The target was the hemoglobin-like protein of Corynebacterium callunae.

Target sequence: MTVPENFYDAVGGEETFSLIVHRFYEQVRTDDILGPMYPPDDWEGAEQRLKMFLAQYWGGPSDYSEQRGHPRLRMRHAHFPIGVTAAQRWLELMDKAMQDVDITPEQHEAIWDHMLRVADMLINSNPDPHEKR

Starting minibinder: PESAEERELREMAEEIRERRQEALELEAEFKAFLARAGDSEEDEEEYEYLEDRLDAAWVKVDIMKIVYLAKKREWERRQ

Every structure and binding effect here, however plausible, was computed rather than measured.

## Candidate 1

We begin with p.Phe30His, in the binder's first helix, where phenylalanine rested against the target's Met121. The predicted interaction lost a great deal of strength against the baseline, our best design so far. No reliable pose emerged, perhaps because the smaller, more polar histidine was a poor partner for methionine.

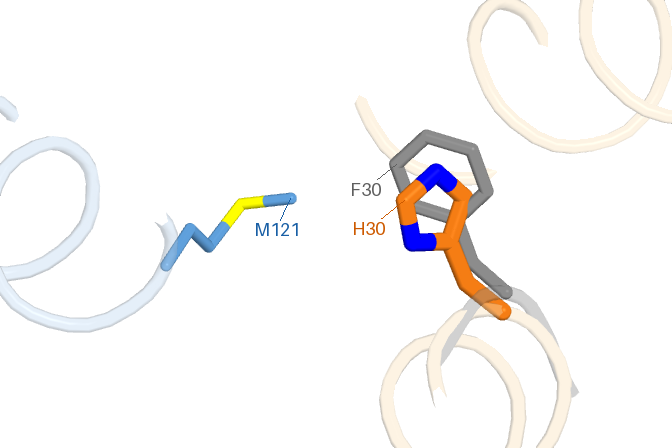
Here is p.Phe30His beside Met121, with the old side chain gray, the new one orange and the target blue. In every panel, a dashed line is a polar contact in that particular model; the discussion ignores those that don't recur across predictions.

## Candidate 2

In the second helix, p.Glu48Leu replaced a glutamate that lay against target Arg68 and made a backbone hydrogen bond to it. This was one to drop: it was predicted to bind worse. Both contacts survived, so the cost may have come from removing a negative charge near arginine.

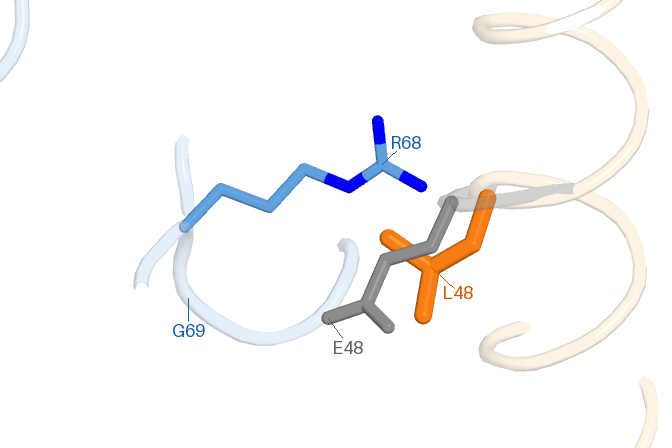
This is p.Glu48Leu with target Arg68 and Gly69.

## Candidate 3

Next came p.Asp62Leu. The aspartate hydrogen-bonded to the target's Tyr57, touched its Trp58 and formed a salt bridge with its Arg117. For this edit, predicted binding was far lower. The binder found no convincing placement, plausibly because leucine could supply neither the charge nor the hydrogen bond.

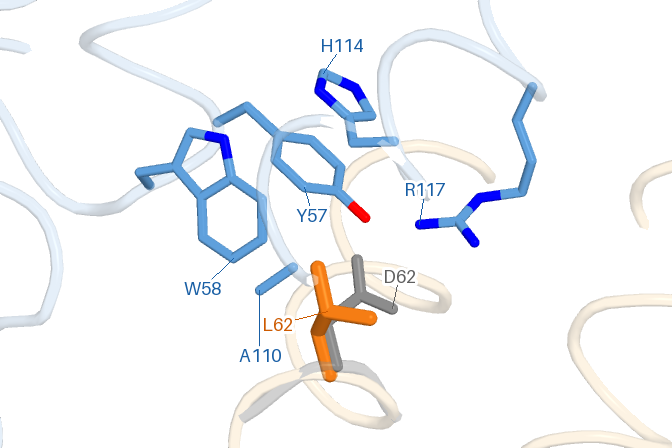
Here p.Asp62Leu is laid onto the baseline pose, near target Tyr57, Trp58 and Arg117.

## Candidate 4

The edit p.Leu54Tyr changed a second-helix leucine that had no consistent contact with the target. The modelled interaction gained strength, and this became the baseline. Tyrosine reached target Met121, while the binder shifted and its Glu48 lost the backbone hydrogen bond to target Arg68. The larger ring probably covered nonpolar surface that leucine had missed.

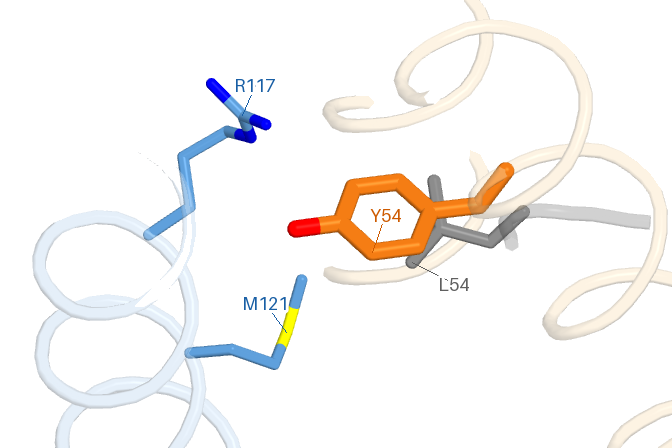
We see p.Leu54Tyr with target Arg117 and Met121.

## Candidate 5

In p.Glu27Asp + p.Ala56Ile, the original glutamate sat near the like charge of target Asp120, and the alanine grazed target Met1. We dropped this pair, as it was predicted to bind far worse. Asp27 still faced the like charge, Ile56 found no stable partner, and the binder moved, losing a salt bridge from its Glu44 to target Arg74. Neither edit could be blamed individually.

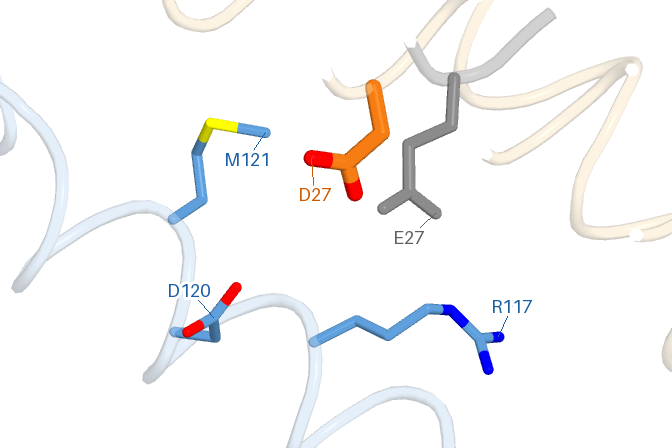
This view shows p.Glu27Asp with target Arg117, Asp120 and Met121.

## Candidate 6

With p.Leu34Ser, we come to a first-helix leucine that leaned on target Ser125. Computed binding was much lower. There was no dependable pose to inspect, but small, polar serine may have removed useful packing or destabilized the helix.

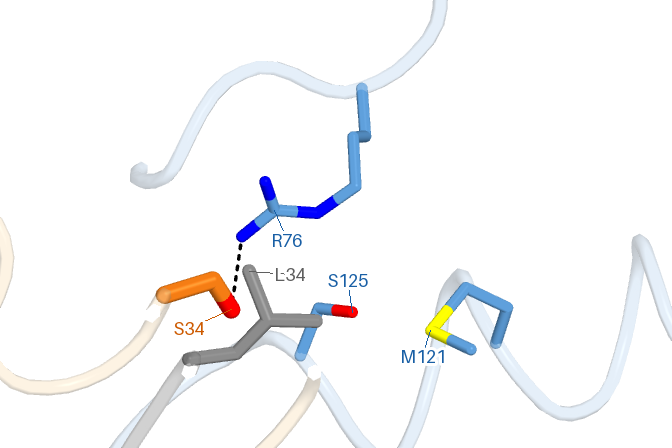
Here is p.Leu34Ser near target Arg76, Met121 and Ser125.

## Candidate 7

The edit p.Asp62Tyr revisited the aspartate that engaged the target's Tyr57, Trp58 and Arg117. The predicted interaction was far weaker than the baseline's. No trustworthy pose resulted, suggesting, as with leucine, that this site preferred a compact, negatively charged group.

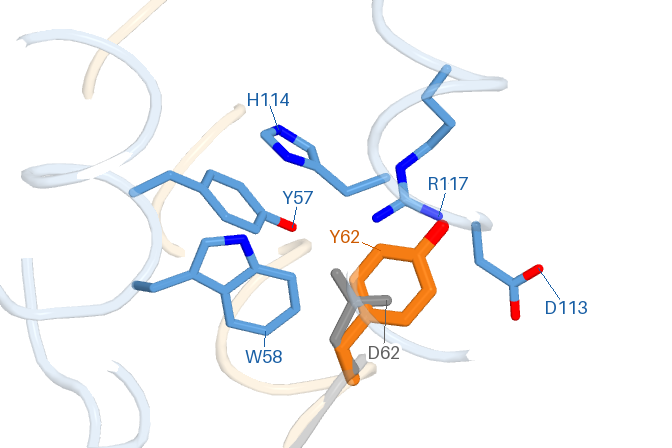
Here p.Asp62Tyr is overlaid on the baseline pose, near target Tyr57, Trp58 and Arg117.

## Candidate 8

Then came p.Asp55Asn, at a second-helix aspartate resting on target Tyr57. This was a keeper, expected to bind better, and it joined Tyr54 in the baseline. Asparagine kept the same contact, although binder Glu44 lost its salt bridge to target Arg74. A neutral amide may have been easier to bury against an aromatic ring than a charged carboxylate.

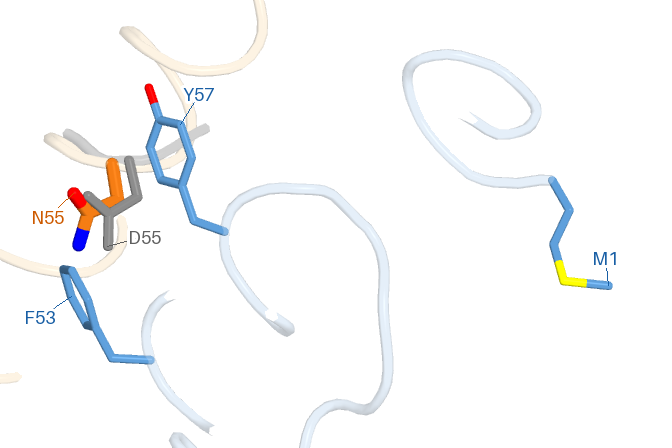
This is p.Asp55Asn with target Met1, Phe53 and Tyr57.

## Candidate 9

In the binder's loop, p.Gly38His replaced a glycine with no lasting target contact. Predicted binding was steady, and the baseline stood. Histidine found no partner either, which likely explains the indifference.

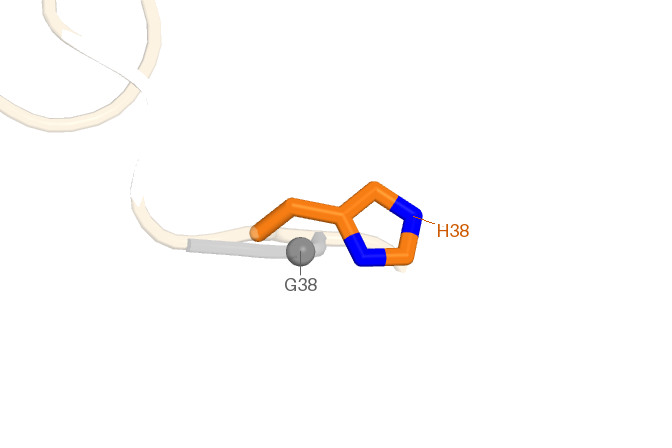
Here is p.Gly38His, with no target residue close enough to draw.

## Candidate 10

The pair p.Arg20Lys + p.Trp75Tyr altered a residue in each helix, neither regularly touching the target. The modelled interaction kept about the strength of the baseline, which we retained. Both replacements were conservative and stayed out of the interface, so presumably little changed there.

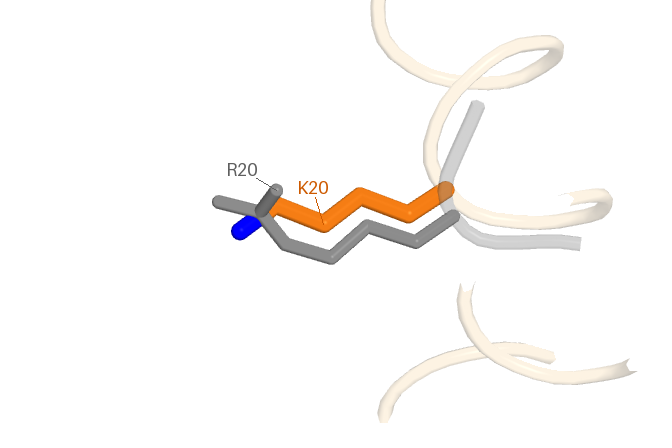
We see p.Arg20Lys, with no target residue within drawing range.

## Candidate 11

With p.Trp58Met, we turn to the binder's own Trp58, which lay against target Arg117 and made a backbone hydrogen bond to target Tyr57. This one was dropped, being predicted to bind worse. Methionine still touched Arg117, but the hydrogen bond disappeared. Elsewhere, binder Leu34 met target Met121 and binder Glu44 regained target Arg74, apparently without compensating. A broad aromatic face may have suited arginine better than a flexible chain.

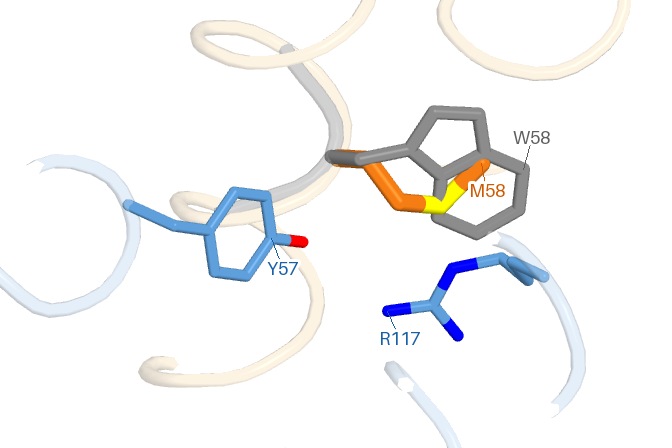
This is p.Trp58Met with target Tyr57 and Arg117.

## Candidate 12

The edit p.Lys31Phe removed a first-helix lysine that formed a salt bridge with the target's Asp120 and touched its Met121 and Asn124. Predicted binding was far lower. The pose became uncertain, probably because phenylalanine offered bulk without a charge to complement Asp120.

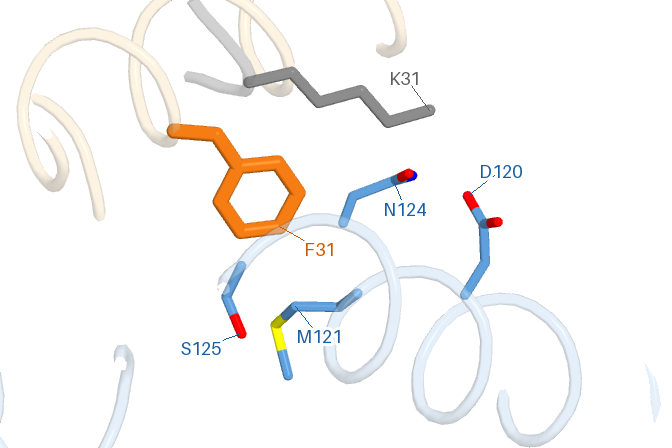
Here is p.Lys31Phe among target Asp120, Met121 and Asn124.

## Candidate 13

Early in the second helix, p.Tyr47Ile replaced a ring that sat against target Pro71. The computed interaction lost much of the baseline's strength. Isoleucine only brushed target Arg72, and the binder repositioned. Aromatic rings often stack well on proline, an arrangement the branched side chain likely could not reproduce.

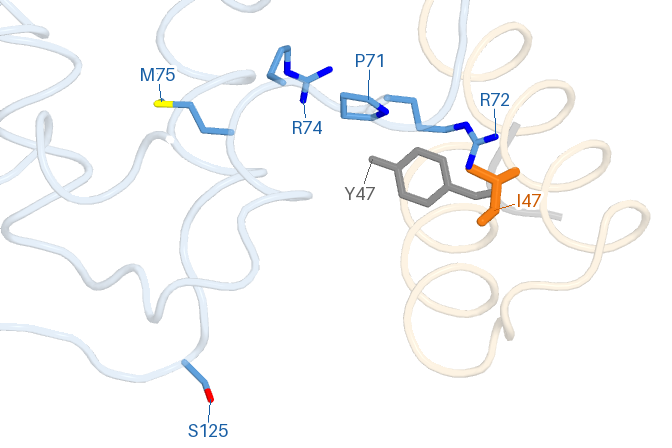
This view shows p.Tyr47Ile near target Pro71 and Arg72.

## Candidate 14

Now consider p.Val59Asn + p.Ile66Tyr. The valine touched the target's Tyr57 and Trp58, with a backbone hydrogen bond to Tyr57, while the isoleucine touched target Phe7 and Ala110. The pair was a keeper, predicted to bind better, and became the baseline.

Asn59 lost the Trp58 contact but kept its hold on Tyr57, adding a hydrogen bond to that residue's backbone. Tyr66 lay against target Phe7, Glu106 and Gln107, and hydrogen-bonded to Gln107. The pose shifted, with binder Asp62 settling against target Tyr57 and binder Arg73 pairing with target Glu109. The added polar contacts plausibly helped, though neither edit was tested alone.

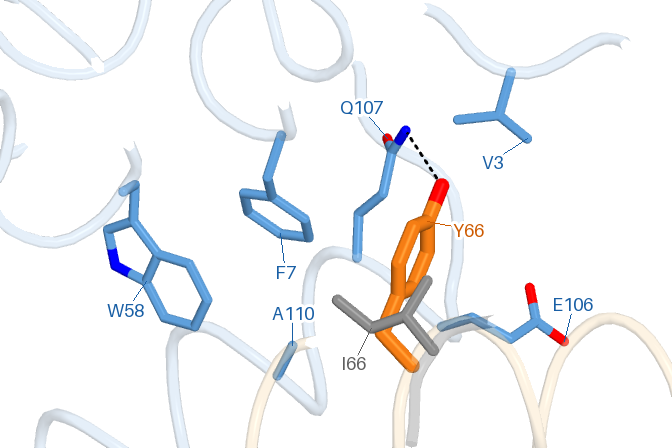
We see p.Ile66Tyr with target Phe7, Glu106, Gln107 and Ala110.

## Candidate 15

The edit p.Val67Ser changed a second-helix valine that only skimmed target Met1. Expected binding was steady, so valine stayed. Serine made no persistent contact, suggesting that the glancing touch had mattered little.

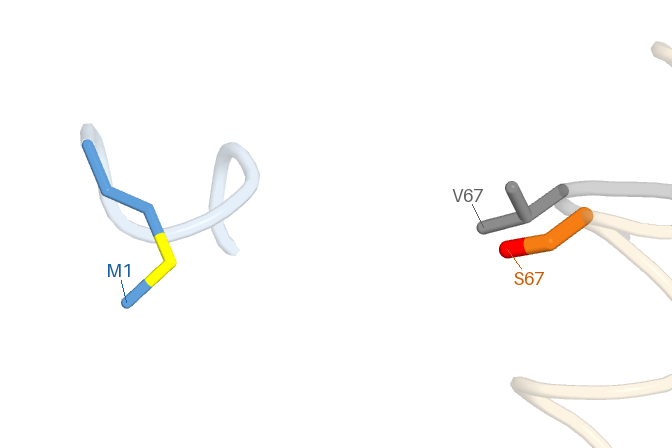
This is p.Val67Ser beside target Met1.

## Candidate 16

Next, p.Asp52Ser replaced an aspartate that formed a salt bridge with target Arg68. The predicted interaction roughly kept its strength, and the baseline remained. Serine did not engage the target, binder Glu48 lost contact with Arg68, and binder Glu51 lost its hydrogen bond and packing with target Tyr64. The contacts did not explain why these losses cost so little.

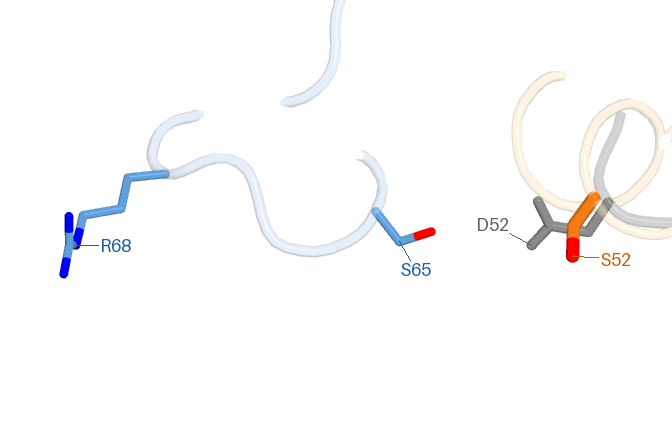
Here is p.Asp52Ser with target Ser65 and Arg68.

## Candidate 17

Back in the loop, p.Ala37Gln changed an alanine with no regular target partner. The prediction was no gain, no loss, and the edit was left behind. Glutamine also stayed unengaged, and a new contact between binder Tyr47 and target Arg76 apparently added little.

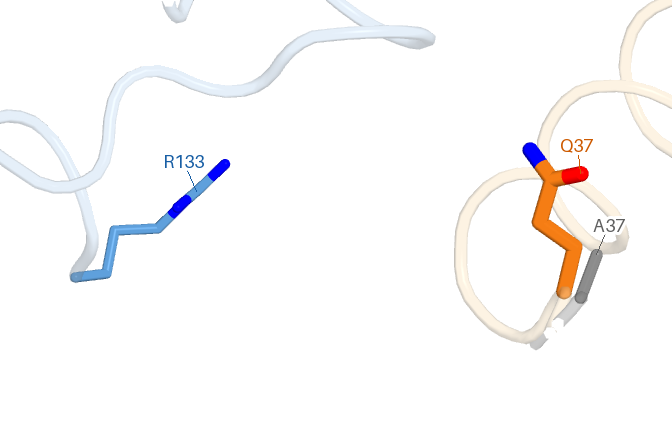
We see p.Ala37Gln with target Arg133.

## Candidate 18

The pair p.Ala37Ser + p.Asp62Tyr changed that same unengaged alanine and the aspartate that held the target's Tyr57, Trp58 and Arg117. Predicted binding was lower, and the baseline stood.

Ser37 grazed target Met75 and His79. Tyr62 touched the target's Tyr57, Trp58, Asp113 and His114, hydrogen-bonding to Arg117 and the Asp113 backbone. The shifted binder gained salt bridges from its Glu27 and Asp39 to target Arg117 and Arg76, respectively. However, its Arg20 approached the like charge of Arg117, and its Glu51 and Trp58 lost their hydrogen bonds to the target. Losing aspartate's charge may again have hurt, though the two edits could not be separated.

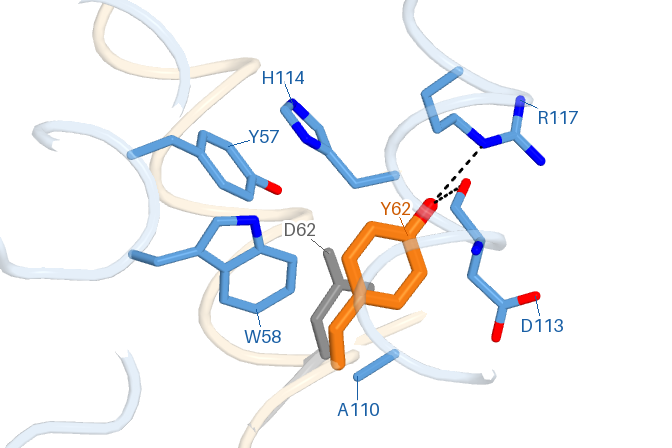
This is p.Asp62Tyr among target Tyr57, Trp58, Asp113, His114 and Arg117.

## What the predictions favored

The best design was candidate 14, carrying p.Leu54Tyr + p.Asp55Asn + p.Val59Asn + p.Ile66Tyr, and it was predicted to bind far better than the start.

Final sequence: PESAEERELREMAEEIRERRQEALELEAEFKAFLARAGDSEEDEEEYEYLEDRYNAAWNKVDIMKYVYLAKKREWERRQ

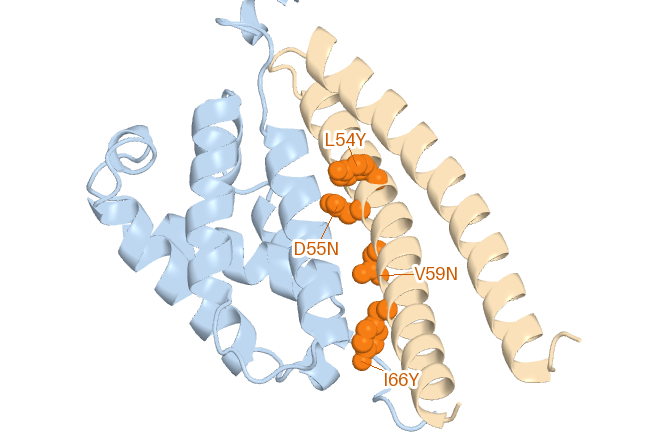
The whole final complex shows the target in pale blue and the binder in pale orange, with changed side chains as orange spheres.

So what did this target want? Around its Met121 and Ser125, the predictions favored large aromatic or nonpolar binder side chains, namely Phe30, Leu34 and Tyr54, with Lys31 complementing target Asp120. They also favored rings at binder positions 47 and 58, against target Pro71 and Arg117.

Around target Tyr57, they preferred compact polar residues: neutral Asn55 and negatively charged Asp62, which also paired with target Arg117. Binder Asn59 and Tyr66 were favored together, adding hydrogen bonds to the target's Tyr57 and Gln107.

The edits to avoid, by these predictions, were those that swapped the charges at binder positions 31, 48 or 62 for nonpolar or aromatic groups, or shrank the packing residues at 30, 34, 47 or 58. Single edits in the loop, or at positions 52 and 67, made little computed difference.